Shaping a nanobody against ribosomal protein uL24

The surface in question mixed strands with loops, and charged side chains with greasy ones. A binder had to cover the nonpolar parts without leaving any charge or backbone polar group buried and unpaired. The target was large ribosomal subunit protein uL24 from the Microgenomates group, possibly a single domain of it, and the binder was a nanobody.

Target sequence: MKIRKGDTVKVMRGKDRGKTGTVDKIMIREQKALVGGVNIYKKHIKPRQGQRGSIVEIVKPLSLAGLRVICPTCHKPTRVGWEVGKTGKERICKKCGAAIDKQKTKD

Starting nanobody: QVQLQESGGGLVQAGGSLRLSCAASGSSIRFKAMGWYRQAPGKQRELVAHSYTNAPPTYADSVKGRFTISRDNAKNTVYLQMNSLKPEDTAVYYCNARDLSDDDDTDSYWGQGTQVTVSS

This is the structural model for those sequences.
């Protein structure tokens, strides 16, 4: 998968276009992701037996096709490329060429 | 066809300095990323430093402030200035270069490695 849990992503289309968030869950069969703070809908809970109704927020999944990973090195929304290594494929930022995963770039 | 040639490794006492060079030949391609990884015996390969055309360089935490990466695009050459060397820096240092294409695959090239040994 080009987008993984823990990635920072930018929403490229829809009502949340331009927003960013962290991927909390990937839904592979549906090709969707839950992104924190994004794609929030209000659900009205009906009043019952003298109790007031309430409004709750529900986060709904977004299509992966409308998301781009934000590169941790160049900080831009980017497409993801593959580099074949000894232990498998590694994700590479298509804009700057930096590895997206397992970089030792702290502080 | 693309070949990466490292040079500048060797034996040095702790506190000393070395300058590594890596020249790419066999193509006039200007790589988006060039840099250095290292591997000590019995350990996994780790990133040391990478230089990019459109981003600040990256450094491993263990070398930050001591190592400086620089690049000569006209010569397709990347340099690693290593100062204040420690025995922990002892490893084989590998040059890496990445050329980005329009498809999903990344063309990645590696040198044969140069030994750096830091004695106490």
């Amino acid at each position: 998968m080009k987008i993984r849990k823990g990635d920072t992503v930018k929403v490229m289309r829809g009502k949340d276009r331009g927003k960013t968030g962290t991927v909390d869950k990937i839904m592979i069969r549906e090709q969707k992701a839950l992104v924190g703070g994004v794609n929030i809908y209000k659900k009205h809970i009906k009043p019952r037996q003298g109790q007031r109704g309430s409004i709750v927020e529900i986060v709904k999944p977004l299509s992966l096709a409308g998301l781009r990973v934000i590169c941790p090195t160049c900080h831009k929304p980017t497409r993801v490329g593959w580099e074949v290594g000894k232990t498998g494929k590694e994700r590479i930022c298509k804009k700057c060429g930096a590895a997206i995963d397992k970089q030792k770039t702290k502080d | 066809q693309v070949q990466l040639q490292e040079s500048g490794g060797g034996l040095v006492q702790a506190g000393g300095s070395l300058r590594l060079s890596c020249a790419a030949s066999g193509s006039s391609i200007r790589f988006k990323a060039m840099g250095w990884y290292r591997q000590a015996p019995g350990k996994q390969r780790e990133l040391v430093a990478h230089s990019y055309t459109n981003a600040p360089p990256t450094y491993a935490d263990s070398v930050k402030g001591r190592f400086t990466i620089s690049r000569d695009n006209a010569k397709n050459t990347v340099y690693l200035q290593m100062n204040s060397l420690k025995p922990e820096d002892t490893a084989v240092y590998y040059c890496n270069a990445r050329d980005l294409s329009d498809d999903d695959d990344t063309d990645s090239y590696w040198g044969q490695g140069t030994q750096v040994t830091v004695s106490s």

All structures and outcomes here were computed, and none was measured in a laboratory. Residues are numbered sequentially along each chain, with no antibody scheme. Each trial modified the reference, meaning the best design up to that point.

Trial 1. T58E changed a CDR2 threonine that only grazed target Thr73. In this variant, predicted recognition of the target was better, and it became the reference. Glu58 formed a salt bridge with target Lys102, suggesting that the longer, acidic side chain reached a charge that threonine could not use.

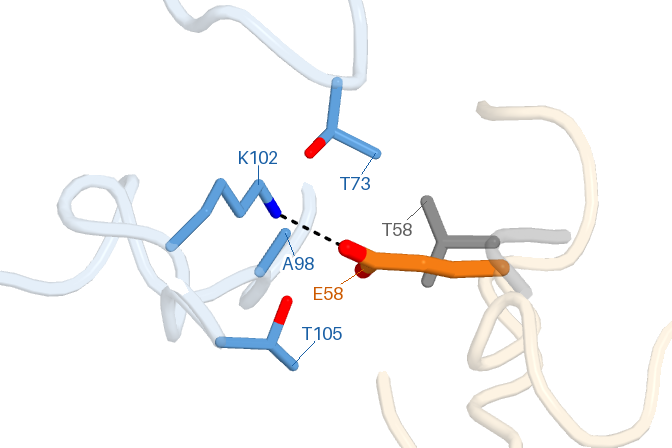
T58E near target Thr73 and Lys102, with the old side chain gray, the new one orange and target residues blue. Here and below, any dashes link polar atoms that lie close in one sampled model; some don't hold up in repeat predictions, and the text doesn't count them.

Trial 2. E58N, R98G, T106S and D107E came together. Glu58 had paired with target Lys102. Arg98, in CDR3, had formed a salt bridge with target Glu83, lain against Ile92 and hydrogen-bonded to the Gly97 backbone. Thr106 had bonded to the backbone of target Trp82, while Asp107 had no lasting contact. With these applied, predicted binding went down sharply, and no reliable complex emerged. Losing arginine's many roles was a plausible cause, though it was not isolated.

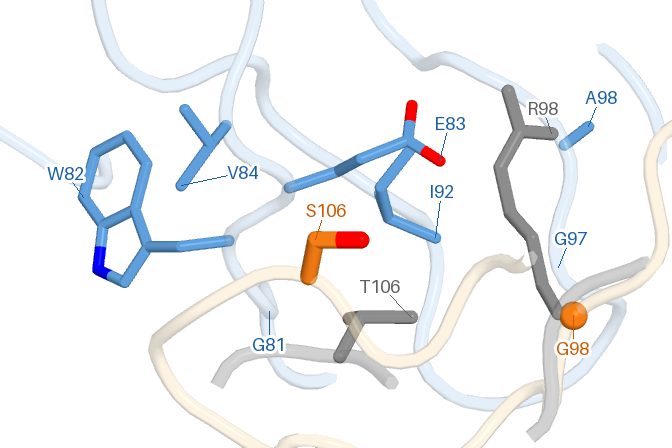
R98G and T106S, overlaid on the reference pose, near target Trp82, Glu83 and Ile92.

Trial 3. S108K replaced a CDR3 serine that touched and hydrogen-bonded to target Glu83. When the binder carried it, modelled affinity fell steeply, and the binder could not be placed with confidence. Lysine complements glutamate on paper, but it may have been too long here, or repelled by the binder's Arg98, which already engaged that acid.

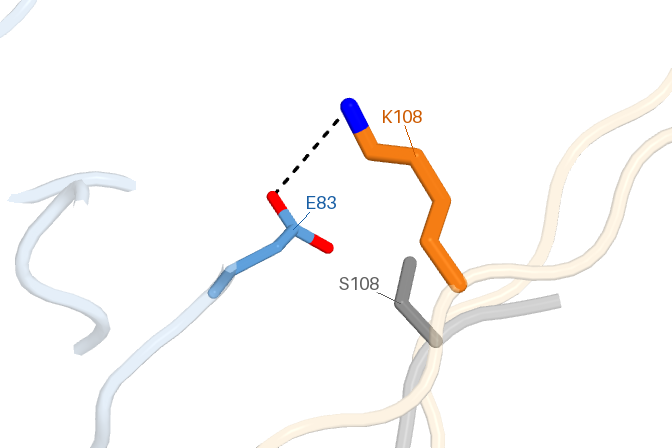
S108K beside target Glu83.

Trial 4. Y52F, R98Q, L100D and D103E were combined. Tyr52 had rested on target Thr73, Gly97 and Ala98, Arg98 had held target Glu83, Leu100 had covered target Cys96 and Gly97, and the Asp103 backbone had bonded to target Lys94. Bearing these substitutions, the binder was predicted to bind far less strongly, with no dependable pose. Neutralizing Arg98 or putting an acid into a nonpolar contact could each have contributed.

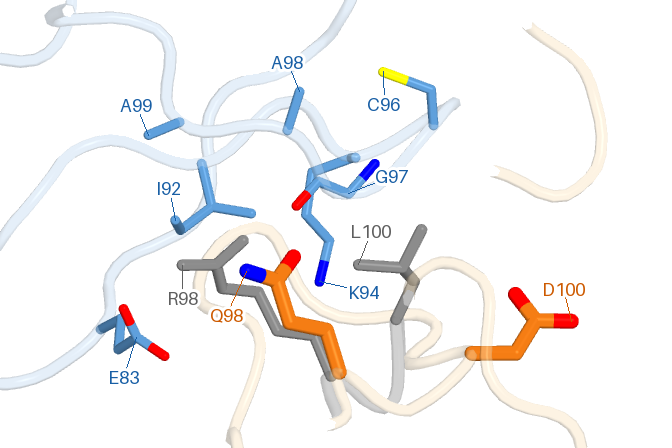
R98Q and L100D, overlaid on the reference pose, near target Glu83, Cys96 and Gly97.

Trial 5. S101G removed the side chain of a CDR3 residue whose backbone hydrogen-bonded to target Lys94. Against the reference, predicted binding was about equivalent, and the substitution was not kept. Gly101 only brushed Lys94, so the lost bond apparently mattered little, perhaps because neighboring binder backbone also engaged that lysine.

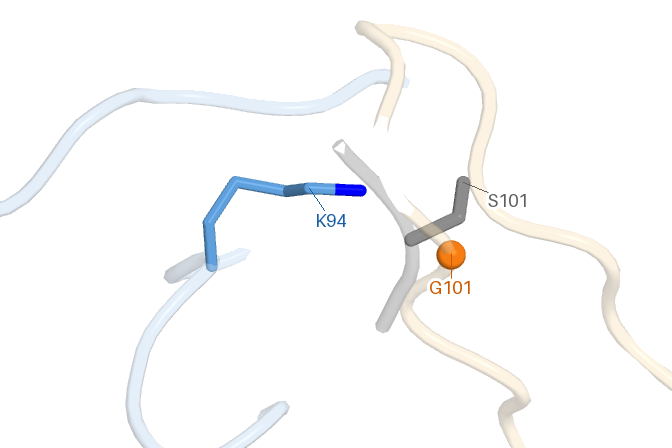
S101G beside target Lys94.

Trial 6. T106V exchanged a hydroxyl for a methyl in CDR3. Thr106 had bonded to the backbone of target Trp82 through both its main chain and its side chain. Given T106V, expected binding was improved, and this became the reference. Val106 retained the main-chain bond and nestled against target Gly81, Trp82, Glu83 and Ile92, while the binder's Leu100 gained a backbone bond to target Lys94. This patch seemed to reward nonpolar packing more than an additional hydrogen bond.

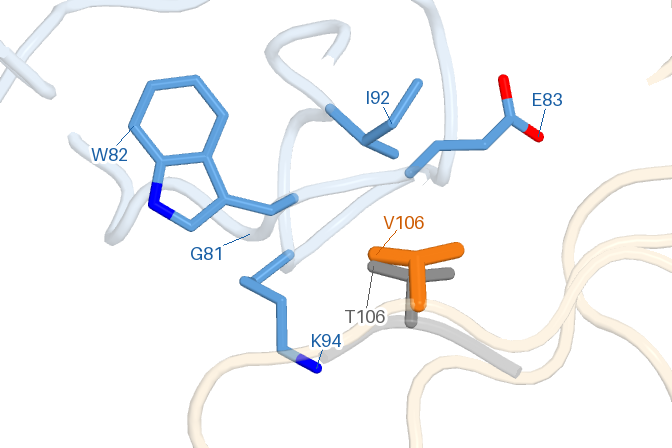
T106V among target Gly81, Trp82, Glu83 and Ile92.

Trial 7. N96L altered a residue at the base of CDR3 that made only glancing contact with target Glu83. In this variant, predicted recognition was essentially intact, and the reference stood. Leu96 was equally peripheral. The binder's Ser108 lost its hydrogen bond to Glu83, which suggested that this bond was dispensable.

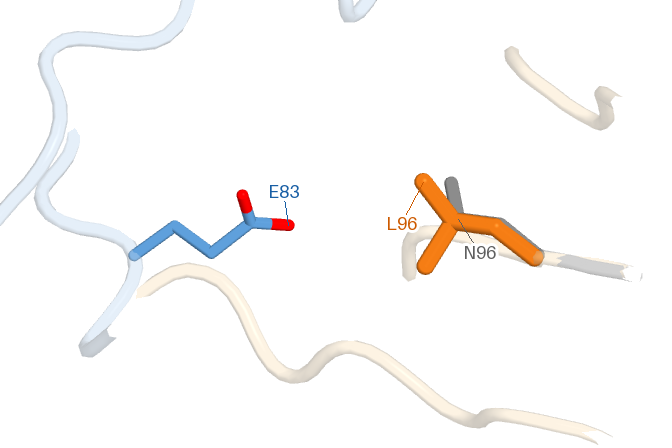
N96L beside target Glu83.

Trial 8. V106N put an amide in place of the valine that sat against target Gly81, Trp82, Glu83 and Ile92. With it, predicted binding dropped heavily. Asn106 instead touched target Val84 and bonded to its backbone, and the binder's Asp107 now paired with the Trp82 backbone. Despite some new contacts, Asp104 lost its salt bridge to target Lys2, and Leu100 its bond to target Lys94. The loop appeared to have slipped along the strand, probably because asparagine suited the nonpolar patch poorly.

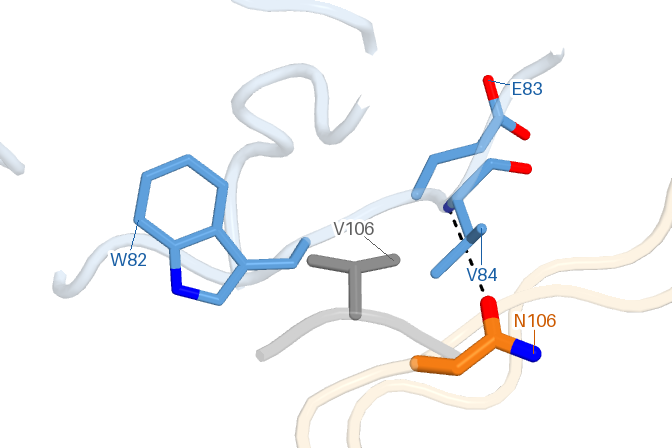
V106N near target Trp82, Glu83 and Val84, with the old binder overlaid on the new pose.

Trial 9. K32R, A55G, L100F and D104S spanned all three CDRs. Lys32 had skimmed target Lys95 and Cys96, and Ala55 had sat against target Thr73, Cys74 and Cys96. Leu100 had contacted target Lys94 and Gly97, and Asp104 had engaged target Lys2 and the Trp82 backbone. With this set, computed affinity fell greatly, leaving no trustworthy pose. Crowding by phenylalanine, lost alanine packing and the missing salt bridge were all possible causes.

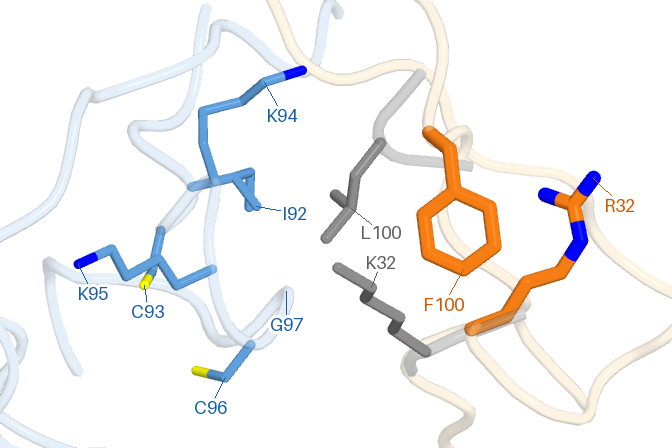
L100F and K32R, overlaid on the reference pose, near target Lys94, Cys96 and Gly97.

Trial 10. Y52S, N54F, E58N and D102E fell mostly in CDR2. Tyr52 had covered target Thr73, Gly97 and Ala98, and Asn54 had touched target Cys96 and bonded to the Lys95 backbone. Glu58 had paired with target Lys102, and the Asp102 backbone with target Lys94. Bearing these, the binder was modelled as binding much less strongly, in no well-defined position. Serine probably could not replace the ring's broad contact, although the other substitutions may have shared the blame.

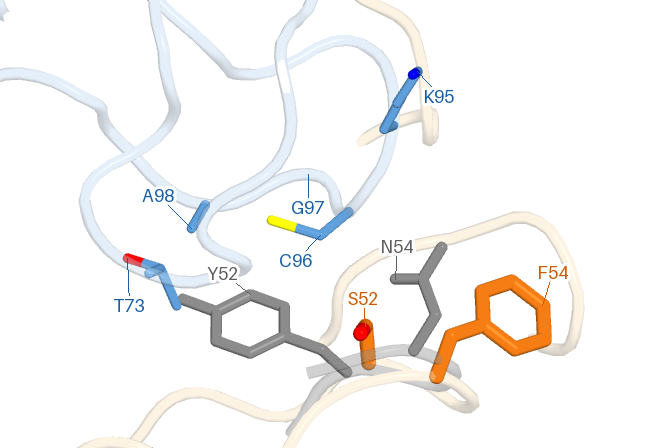
N54F and Y52S, overlaid on the reference pose, near target Thr73, Cys96 and Ala98.

Trial 11. F31P, D99L, L100V and D105Y were introduced together. Phe31 and Asp99 had no persistent target contact, Leu100 had contacted target Lys94 and Gly97, and Asp105 had grazed target Trp82 and Lys94. Compared with the reference, predicted binding was stronger, and all four were carried forward. Tyr105 lay against target Trp82 and Val84, Val100 leaned on Lys94, and Pro31 and Leu99 stayed clear. The binder's Thr53 gained a main-chain bond with target Cys96, while Asn54 lost its bond to target Lys95, and framework bonds to target Gln103 disappeared. An aromatic ring on a nonpolar surface offered a likely explanation, but its share could not be separated.

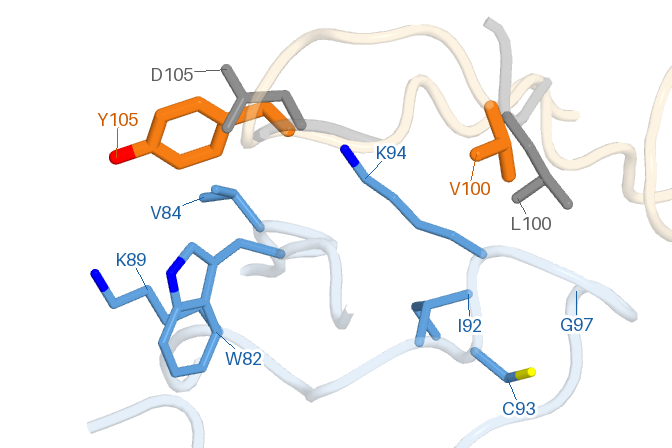
L100V and D105Y near target Trp82, Val84 and Lys94.

Trial 12. Y52R, E58Y, D104G and V106A each changed a contact residue. Tyr52 had covered target Thr73 and Cys96 through Ala98, Glu58 and Asp104 had paired with target Lys102 and Lys2 respectively, and Val106 had touched target Gly81, Trp82 and Ile92. Given these, expected binding was greatly diminished, and no convincing complex formed. Trading acids and packing groups for a positive charge and other shapes plausibly suited this lysine-rich surface poorly.

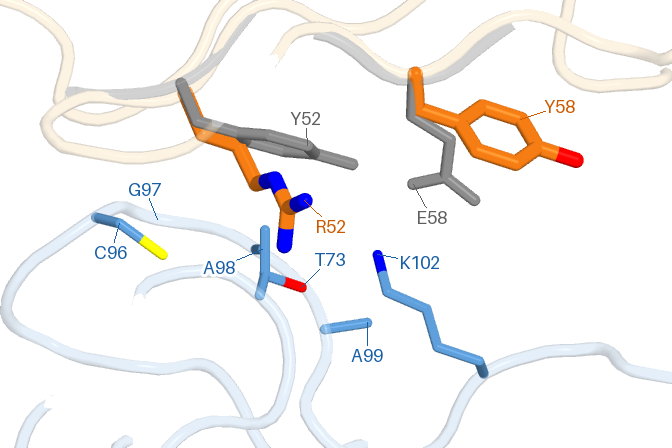
Y52R and E58Y, overlaid on the reference pose, near target Thr73, Ala98 and Lys102.

Trial 13. I29G, Y52F, N54G and E58D all trimmed side chains. Ile29 had no stable contact, Tyr52 had covered target Thr73 and Cys96 through Ala98, Asn54 had grazed target Cys74, and Glu58 had paired with target Lys102. In this variant, predicted recognition was better, and it became the reference. Phe52 kept the same partners without a hydroxyl, and both glycines remained peripheral. Asp58 lost the salt bridge, which was evidently not essential, and Val106 lost its packing on target Trp82. Framework Arg45 gained a main-chain bond with target Lys106. These contacts did not clearly explain the gain.

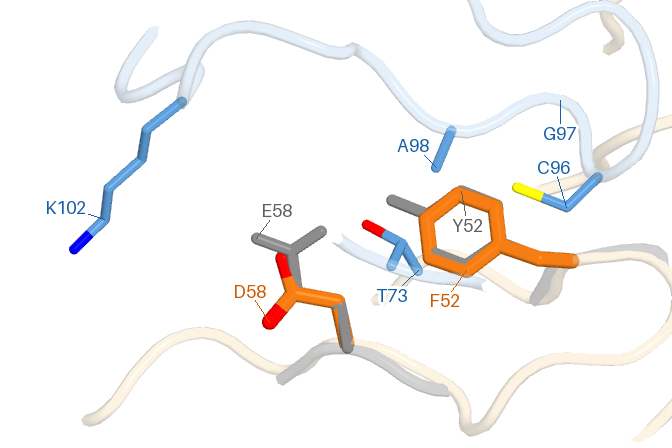
Y52F and E58D near target Thr73, Ala98 and Lys102.

Trial 14. P31F, F52Y and V106T restored starting residues, alongside L99G. Pro31 and Leu99 had no regular target contact, Phe52 had covered target Thr73 and Cys96 through Ala98, and Val106 had touched target Gly81 and Ile92. With these applied, predicted binding went far down. Yet Tyr52 and Thr106 kept those partners, and Thr106 added a hydrogen bond to the target's Trp82 backbone. The contacts did not account for the loss, though burying hydroxyls or loosening CDR3 with glycine might have been costly.

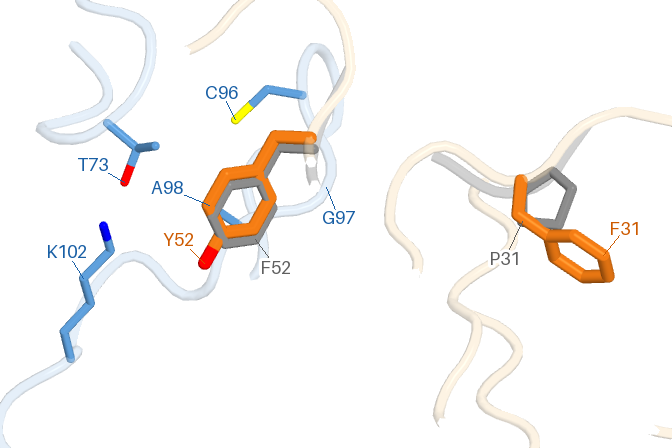
F52Y and P31F, with target Thr73, Cys96, Gly97 and Ala98.

Trial 15. A33W enlarged a CDR1 alanine that sat against target Gly97. When the binder carried it, expected affinity fell severely, and its placement became uncertain. A methyl group had already reached the target, so an indole ring probably had no room.

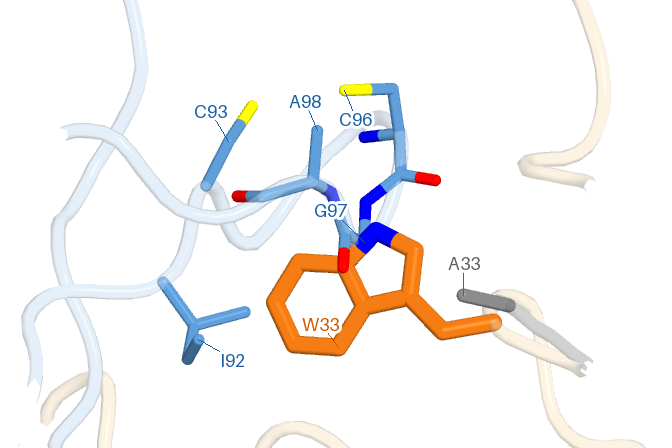
A33W, overlaid on the reference pose, near target Cys96 and Gly97.

Trial 16. T53Q, R98N, S101Y and Y105I were combined. Thr53 had touched target Cys96 and paired with its backbone. Arg98 had engaged target Glu83, Ile92, Gly97 and Gln103, though it lay close to the like charge of Lys106. The Ser101 backbone had bonded to target Lys94, and Tyr105 had covered target Trp82 and Val84. Bearing these, the binder was predicted to bind far less strongly, without a credible pose. Every variant lacking Arg98 had fared badly, but each also carried other substitutions.

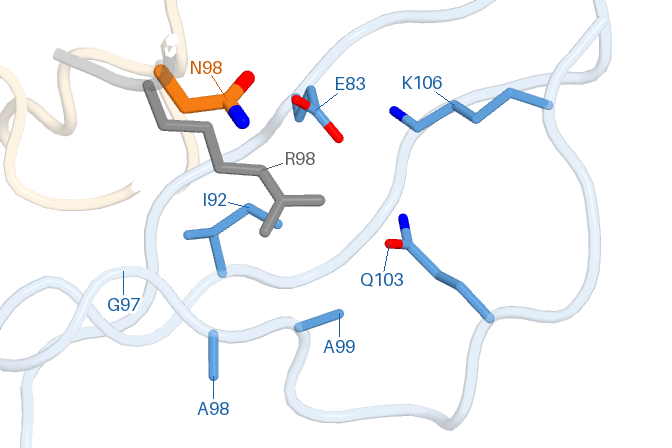
R98N, overlaid on the reference pose, near target Glu83, Ile92 and Gly97.

The best design overall came from trial 13. Its interface was confidently modelled, and its predicted binding was far better than at the start. It carried I29G, F31P, Y52F, N54G, T58D, D99L, L100V, D105Y and T106V.

Final nanobody: QVQLQESGGGLVQAGGSLRLSCAASGSSGRPKAMGWYRQAPGKQRELVAHSFTGAPPDYADSVKGRFTISRDNAKNTVYLQMNSLKPEDTAVYYCNARLVSDDDYVDSYWGQGTQVTVSS

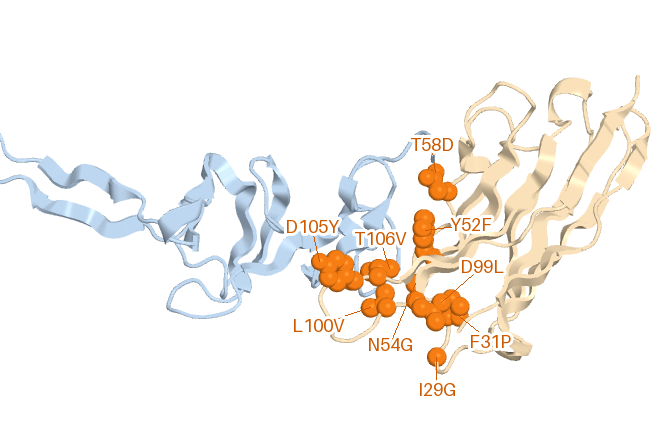
The final complex, with the target pale blue, the binder pale orange and side chains that differ from the start as orange spheres.

The predictions favored a CDR3 that paired with the backbone of target Trp82 and placed nonpolar side chains around it. The clearest evidence was for valine at binder position 106, against target Gly81 and Ile92, with less direct support for tyrosine at 105 over target Trp82 and Val84. The better designs all kept Arg98 opposite target Glu83 and Asp104 opposite target Lys2, although neither was tested alone. Around target Cys96 and Gly97, they had a small residue at binder position 33, an aromatic ring at 52 and alanine at 55, with a modest aliphatic residue at 100 beside target Lys94. Binder positions 96 and 101 tolerated the substitutions tried singly, and the salt bridge from 58 was optional. The predictions argued against bulk at 33, lysine at 108 and a polar side chain at 106.